Editing an antibody Fv against a DUF1330 domain-containing protein

The target was a DUF1330 domain-containing protein from Actinomycetota: MLNLLRFAEGGRESYRRYSRAVAETFLPRHGGEVLYAGEGAAALVAEEGQEWDAVLLVRYPSREAFLGMVADPEYREVAEWRTVALTEAVLQPTRPWGRPAPAEGADRA

The starting Fv, numbered sequentially along each of its heavy and light chains: VH: EVQLQESGAELVRPGTSVKMSCKAAGYTFTDSFIGWVKQRPGHGLEWIGDILPFGNAPNYNEKFKGKATLTADTSSSTAYMQLSSLTSEDSALYYCARGQLLNPNIFAYWGQGTLVTVSA VL: DIVMTQSPASLSASVGETVTITCRASENTEALITWYQQKQGKSPQLLVYNAKNLHEGVPSRFSGSGSGTQFSLKINSLQPEDFGSYYCQHSRIKSITFGTGTKLEIK

A model of the two together, with the target as the first chain:
């Protein structure tokens, strides 16, 4: 799951609360994993409005695992922190292109 | 385009039940909350509850627990609300509305409303 | 539960005027305020979410502001299509409450 984020005023702190709860409680419970998280820099190639304050890539085992997290009543309690943190967001599912891999690995994006 | 088509008007007697429908089109039905809202003149808008069709997981306003029952049928992309033990106070216009997956209380898309009239 | 009080309850204005509708919450809302427009005989339509963000397709003459317990919807240069009812909405995990409503009529 690719996340493209634009923060509201003061929203980084709210998003930090949210992301800590998700990483400590809900990703382990629902089988998810953060593969990448980073601060956005000035875009090198973009159309107007295509700059983001942060980019995250979170792996879920399935669409159903992600929806199971959203349906979790305890998750709904922390989701408010995400809502107030962001002025704009994209939540984009992806599927890996695949790669040559000679060895077994853990679940990955 | 996202569309929510609600069932037609109902004229019903006190003490009975009514079940209304909200058929969704133009998006993946399982991936968004469907909220239900009551509107009466003089009482404004009241949130009844919502349901995420994935897992058929309803949430209710405490005021409407026991009055309303929310369900969803993913095979027909249809959400349902049943109102029980009807009284004249249940006469209202009832909307379904689509909430966002991670912001379920922001209703960008609404049905046209189902008018329920409870009359002896 | 949080009580959402709108003022004024009704307002008459002419095309081209600027109006402001106020929504007050009984406790701090953390800016989880949404504004809806409802024209007579129609479903509500989303205008503003998270106090300040315009929904896609909403004209820029609409703007939301406020924080804490007091929020406003401002409409610059009223157009004939802007007349109708306006509702604020607060949402928290355990409480979703609509405001009392404001009716905006042609003077």
């Amino acid at each position: 799951m690719l996340n493209l984020l634009r923060f509201a005023e003061g929203g980084r702190e709210s998003y930090r609360r949210y992301s800590r709860a998700v990483a400590e409680t809900f990703l382990p419970r629902h089988g998810g994993e953060v593969l990448y998280a980073g601060e956005g820099a000035a875009a090198l190639v973009a159309e107007e409005g295509q700059e983001w304050d942060a980019v995250l890539l979170v792996r879920y085992p399935s669409r159903e695992a992600f929806l199971g997290m959203v349906a979790d009543p305890e998750y709904r309690e922390v989701a408010e922190w995400r809502t107030v943190a962001l002025t704009e967001a994209v939540l984009q599912p992806t599927r890996p292109w695949g790669r040559p891999a000679p060895a077994e690995g853990a679940d990955r994006a | 385009e996202v569309q929510l088509q609600e069932s037609g008007a109902e004229l019903v007697r006190p003490g009975t039940s009514v079940k209304m429908s909200c058929k969704a089109a133009g998006y993946t039905f399982t991936d968004s909350f469907i909220g239900w809202v009551k509107q009466r003149p003089g009482h404004g808008l009241e949130w009844i509850g919502d349901i995420l069709p994935f897992g058929n997981a309803p949430n209710y306003n405490e005021k409407f627990k026991g009055k309303a029952t929310l369900t969803a049928d993913t095979s027909s992309s249809t959400a349902y609300m049943q109102l029980s033990s009807l009284t004249s106070e249940d006469s209202a216009l009832y909307y379904c509305a689509r909430g966002q997956l991670l912001n379920p209380n922001i209703f960008a898309y609404w049905g046209q409303g189902t008018l329920v009239t409870v009359s002896a | 539960d949080i009580v959402m009080t709108q003022s004024p309850a009704s307002l008459s204005a002419s095309v081209g005027e600027t109006v402001t509708i106020t929504c007050r919450a009984s406790e701090n809302t953390e800016a989880l305020i949404t504004w809806y427009q409802q024209k007579q005989g129609k479903s509500p339509q989303l205008l503003v979410y998270n106090a300040k963000n315009l929904h896609e397709g909403v004209p820029s003459r609409f703007s939301g502001s406020g924080s804490g317990t007091q929020f406003s919807l401002k409409i610059n240069s009223l157009q004939p299509e802007d007349f109708g009812s306006y509702y604020c909405q607060h949402s928290r995990i355990k409480s979703i409450t609509f405001g009392t409503g404001t009716k905006l009529e042609i003077k």

All structures and binding effects described here were computed predictions, not laboratory measurements.

Trial 1 changed L to Y at heavy position 101, in CDR-H3, where the leucine lay against target F66, L67 and V70. Scoring the edit suggested poorer binding than the starting design, which remained the incumbent, or best design so far. The variant could not be placed reliably on the target. Possibly this hydrophobic patch had little room for a ring with a polar tip.

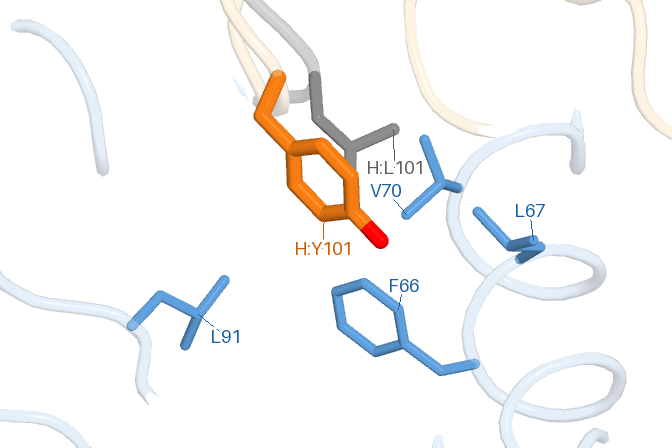
L to Y at heavy 101, with the old side chain gray, the new one orange, and target F66, L67, V70 and L91 blue. Dashes in these pictures mark polar contacts in a single prediction; the discussion ignores those that don't recur across predictions.

Trial 2 changed I to G at light position 93, in CDR-L3, removing a side chain that touched target R76 and E77. The predicted hold on the target was stronger, and the variant became the incumbent. The glycine backbone hydrogen-bonded to target E80 and light K94 reached target R76, while light R92 lost its salt bridge to E80. A branched hydrophobic side chain may have been a poor match for this charged surface.

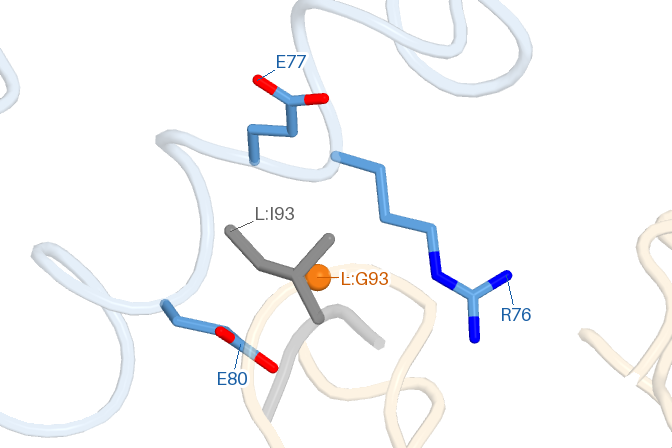
I to G at light 93, with target R76, E77 and E80.

Trial 3 changed T to D at heavy position 28, in CDR-H1, where the threonine only grazed target R63. The variant was predicted to rank alongside the incumbent and was not kept. The aspartate formed a salt bridge with R63, but at the rim of an interface such a pair may only repay the cost of displacing water.

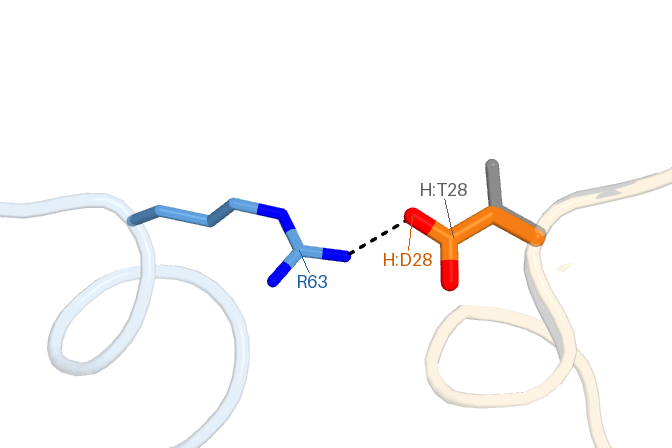
T to D at heavy 28, with target R63.

Trial 4 changed L to W at heavy position 102, in CDR-H3. The leucine sat among target V70, Y75, R82 and L91. Checked in silico, the edit looked like a large downgrade and was dropped. No dependable bound structure emerged; the indole was probably too bulky for the space the leucine filled.

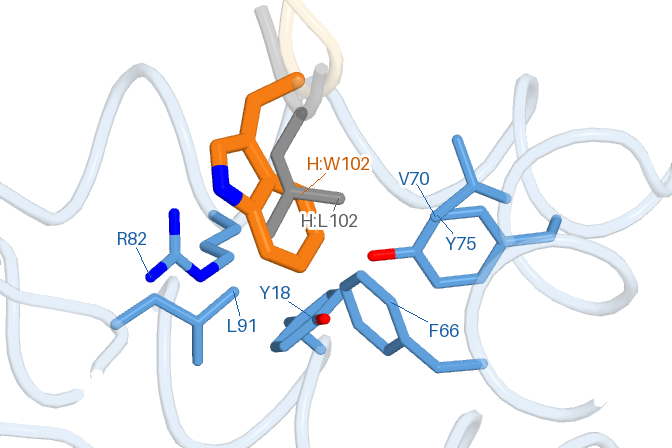
L to W at heavy 102, with target Y18, F66, V70, Y75, R82 and L91.

Trial 5 changed A to H at light position 31, in CDR-L1, where the alanine had no consistent contact with the target. The edit was predicted to be favorable and was carried forward. The histidine rested on target V84 and T87 and hydrogen-bonded to the backbone of L86. Elsewhere, heavy F33 gained contact with target R76, while heavy N103 let go of target T83. The longer side chain probably helped by reaching surface that alanine could not.

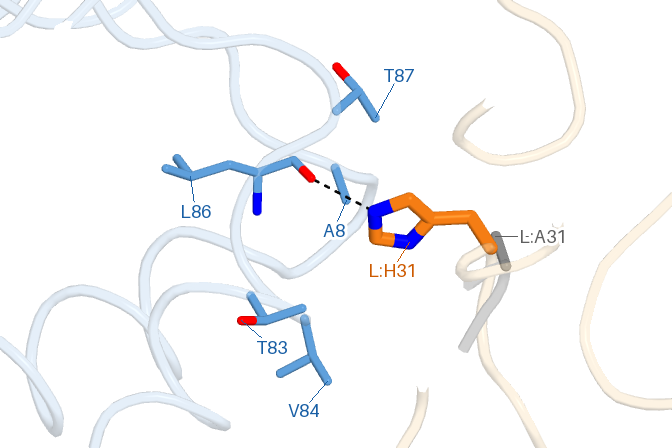
A to H at light 31, the old binder overlaid on the new pose, with target T83, V84, L86 and T87.

Trial 6 changed G to Y at light position 93, whose backbone had bonded to target E80. Scoring suggested unchanged binding, so glycine stayed. The tyrosine leaned on E80 without that hydrogen bond, perhaps an even trade. The position apparently had room for a large side chain.

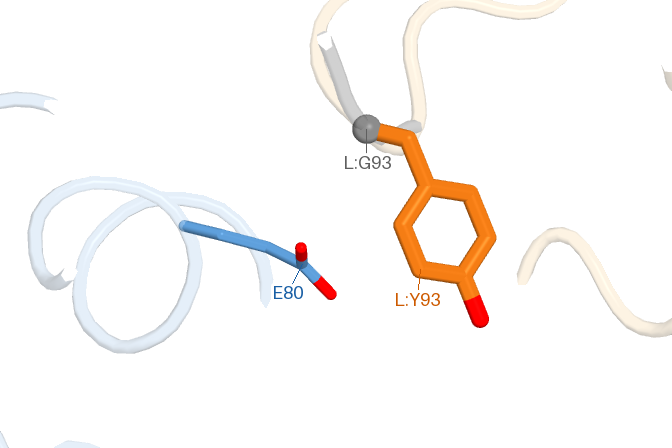
G to Y at light 93, with target E80.

Trial 7 changed N to K at heavy position 59, in CDR-H2, where the asparagine lay against target R76. The modelled hold on the target was about the same, and the incumbent stood. The lysine still touched R76 despite their like charges, which the nearby heavy D50 may have offset.

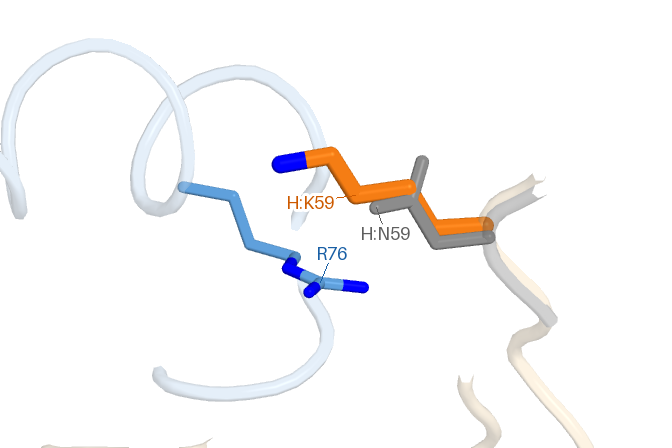
N to K at heavy 59, with target R76.

Trial 8 changed N to K at light position 53, in CDR-L2. The asparagine had hydrogen-bonded to the backbone of target T87. The variant was predicted to rank level with the incumbent and was set aside. The lysine exchanged that bond for a salt bridge with target E88 but also approached the positive target R6, so gains and losses plausibly cancelled.

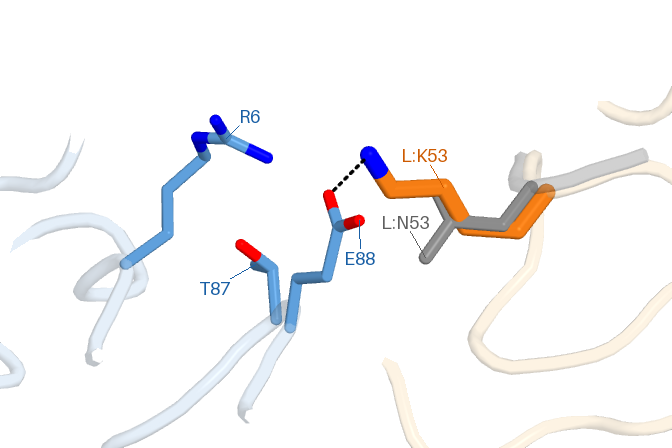
N to K at light 53, with target R6, T87 and E88.

Trial 9 combined D to E at heavy position 31, in CDR-H1, with R to S at light position 92, in CDR-L3. In the incumbent these formed salt bridges with target R63 and E80, respectively. In silico the pair looked like an upgrade, and both edits were kept. The glutamate retained the R63 bridge and also reached target L67, the serine merely brushed E80, and heavy L102 picked up contact with target Y75. Glutamate's extra length may have helped, but neither edit was tried alone.

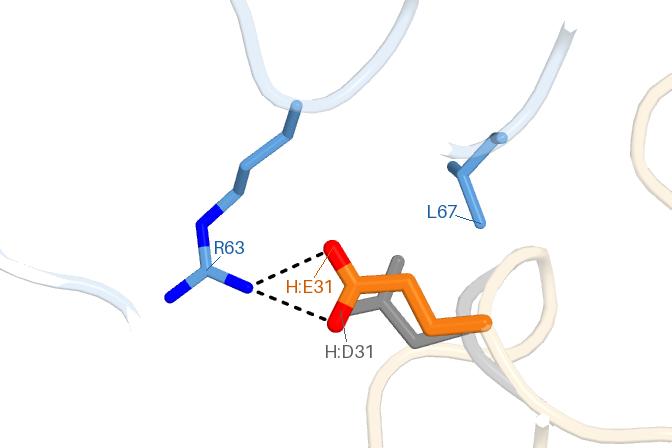
D to E at heavy 31, with target R63 and L67.

Trial 10 changed L to F at heavy position 52 (CDR-H2), N to D at heavy 59, L to I at heavy 102 and E to K at light 30 (CDR-L1). Heavy L52 had touched target V70 and A71, heavy N59 target R76, and heavy L102 target V70, Y75, R82 and L91; light E30 had skimmed target V84. The set was predicted to be unfavorable and was discarded. The phenylalanine added target L67, the aspartate bridged to R76 and the lysine settled on V84. However, the isoleucine lost V70 and Y75, and heavy L101 lost L67. Looser CDR-H3 packing may have contributed.

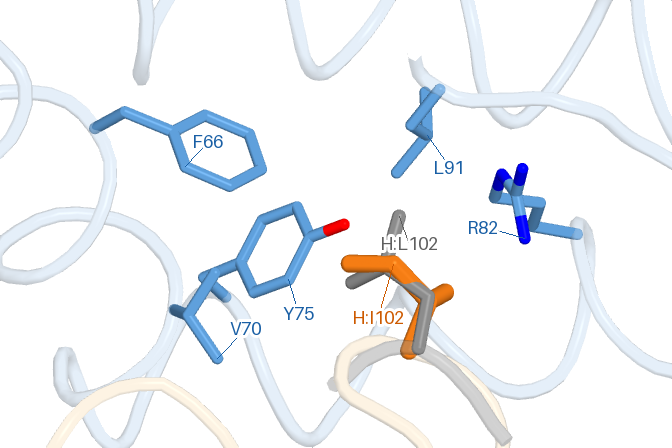
L to I at heavy 102, with target F66, V70, Y75, R82 and L91.

Trial 11 changed L to F at heavy position 102, still seated among target V70, Y75, R82 and L91. Scoring suggested poorer binding, and leucine stayed. The phenylalanine lost V70, although it gained target F66 and a backbone hydrogen bond to target T83. As with tryptophan and isoleucine, shape seemed to matter more than hydrophobicity alone.

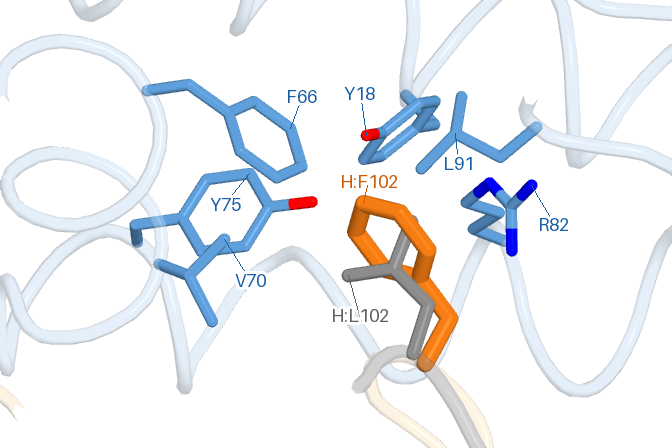
L to F at heavy 102, with target Y18, F66, V70, Y75, R82 and L91.

Trial 12 changed only N to D at heavy position 59, which touched target R76. The predicted hold was weaker, so the edit was dropped. The aspartate formed a salt bridge with R76, and light Y49 and N53 gained hydrogen bonds to target E88. These contacts did not explain the result, though another acid may have been costly where heavy D50 already paired with R76.

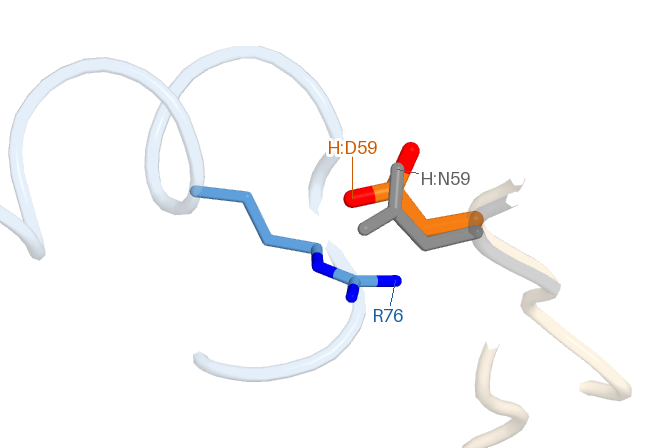
N to D at heavy 59, with target R76.

Trial 13 paired L to V at heavy position 52 with L to W at heavy position 101. The former leucine had covered target V70 and A71, the latter F66, L67 and V70. The variant was predicted to rank far below the incumbent and was rejected. Its placement was too uncertain to read contacts from. Crowding at heavy 101 would fit the tyrosine result, but the shorter valine could also have cost packing.

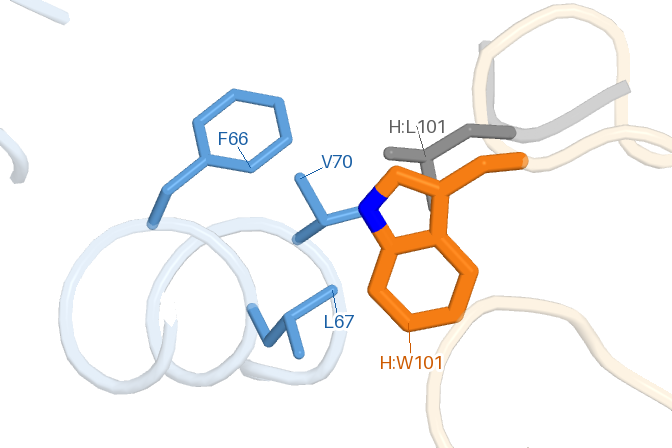
L to W at heavy 101, with target F66, L67 and V70.

Trial 14 changed L to F at heavy position 101, H to W at light 31, and, in CDR-L2, N to V at light 50 and N to S at light 53. The leucine had lain on target F66, L67 and V70, the histidine had engaged V84, L86 and T87, and both asparagines had bonded to the T87 backbone. Checked in silico, the set looked like a large downgrade, and none of it was kept. No trustworthy complex was obtained. Either a ring at heavy 101 or lost light-chain hydrogen bonds could have been responsible.

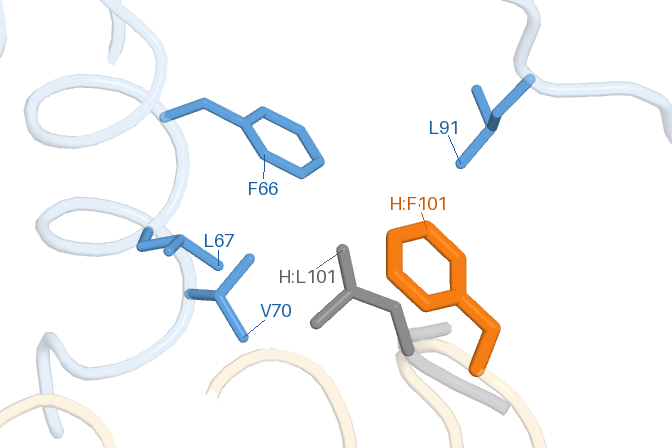
L to F at heavy 101, with target F66, L67, V70 and L91.

Trial 15 changed T to I at heavy position 30 (CDR-H1), Q to R at heavy 100 and N to R at heavy 103 (both CDR-H3), and G to D at light 93. The threonine had just reached target L67, the CDR-H3 pair had no stable contacts, and the glycine backbone had bonded to target E80. The combination was predicted to be favorable and became the incumbent. Heavy I30 packed against L67 and heavy R103 against target T83, while heavy R100 stayed unengaged. Light D93 fitted against target A79, E80 and T83, hydrogen-bonding to T83 and, despite the like charge, to E80. Light Y49 also engaged target E88. Fuller coverage of the target's helices probably helped, though no single edit could be credited.

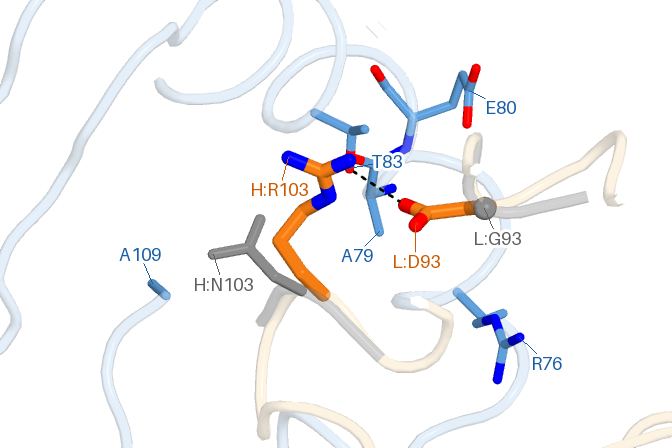
G to D at light 93 and N to R at heavy 103, with target R76, A79, E80 and T83.

Trial 16 changed N to L at heavy position 105 (CDR-H3), which grazed target R76, and T to I at light position 29 (CDR-L1), which had no lasting contact. Scoring suggested poorer binding, and both edits were dropped. Neither new residue engaged the target, and heavy D50, L52 and R103 lost their contacts with target R76, V70 and T83, respectively. The effect was probably indirect, through shifted loops.

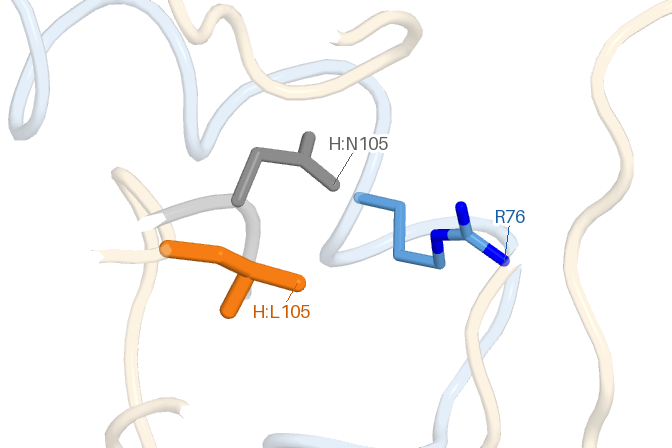
N to L at heavy 105, with target R76.

Trial 17 changed D to E at heavy position 50, the CDR-H2 salt-bridge partner of target R76. The computed hold was essentially unchanged, so aspartate stayed. Glutamate preserved the bridge, although heavy N59 slipped off R76. Charge seemed to matter more here than length.

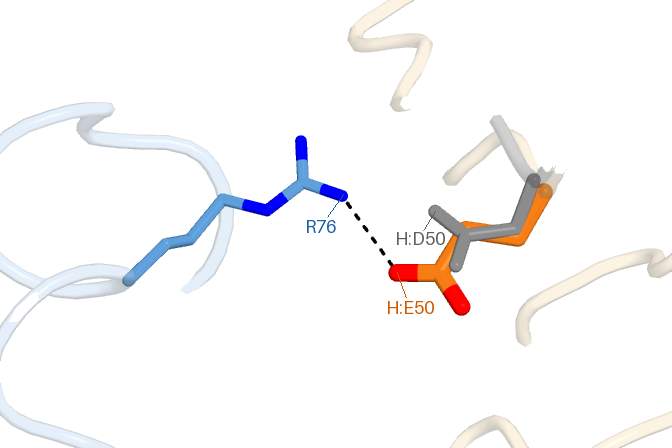
D to E at heavy 50, with target R76.

Trial 18 changed F to Y at heavy position 54 (CDR-H2), H to N at light 31, H to F at light 55 (CDR-L2) and D to V at light 93. Heavy F54 had covered target E64, L67 and G68, light H31 target V84, L86 and T87, and light D93 target A79, E80 and T83; light H55 had no regular partner. The variant was predicted to rank below the incumbent and was not kept. The tyrosine added a hydrogen bond to the E64 backbone, but light N31 and F55 made no stable contact. The valine left A79 and T83 for target R76 and E77, where the starting isoleucine had sat. The light-chain losses plausibly outweighed the new bond.

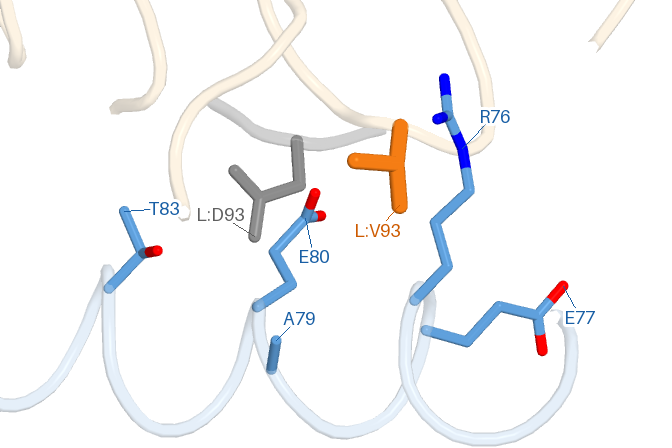
D to V at light 93, with target R76, E77, A79, E80 and T83.

The best design overall came from trial 15 and differed from the start by heavy I30, E31, R100 and R103 and light H31, S92 and D93. It was predicted to rank far above the start, with moderate confidence in its modelled interface.

Its sequence: VH: EVQLQESGAELVRPGTSVKMSCKAAGYTFIESFIGWVKQRPGHGLEWIGDILPFGNAPNYNEKFKGKATLTADTSSSTAYMQLSSLTSEDSALYYCARGRLLRPNIFAYWGQGTLVTVSA VL: DIVMTQSPASLSASVGETVTITCRASENTEHLITWYQQKQGKSPQLLVYNAKNLHEGVPSRFSGSGSGTQFSLKINSLQPEDFGSYYCQHSSDKSITFGTGTKLEIK

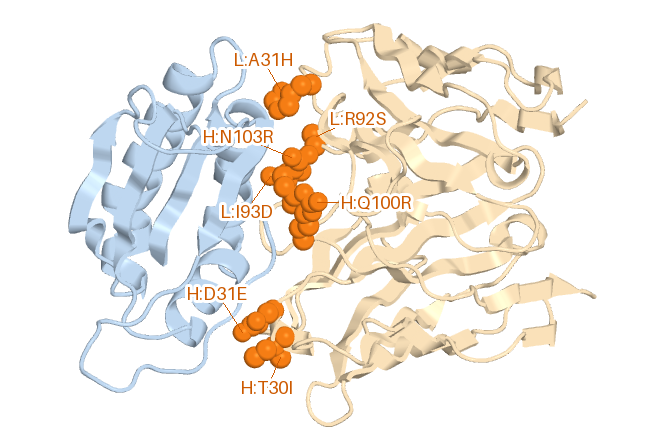
The final complex, target pale blue and binder pale orange, with side chains that differ from the start as orange spheres.

The predictions favored a closely fitted hydrophobic center, with leucines at heavy 101 and 102 against target F66, L67, V70 and L91, flanked by heavy I30, F33, L52 and F54. Around it they favored an acid at heavy 31 for target R63 and either acid at heavy 50 for target R76. On the light chain they favored hydrogen-bonding side chains: histidine at 31 and asparagines at 50 and 53 for the backbone of target L86 and T87, and aspartate at 93 near target E80 and T83. Of these light-chain choices, only the histidine showed a benefit in isolation.

They disfavored aromatic rings at heavy 101 and 102, aspartate at heavy 59 and, less certainly, branched hydrophobic residues at light 93. Added salt bridges alone brought no predicted gain, so the better prospect was to preserve the leucine center and extend contact onto neighboring target surface.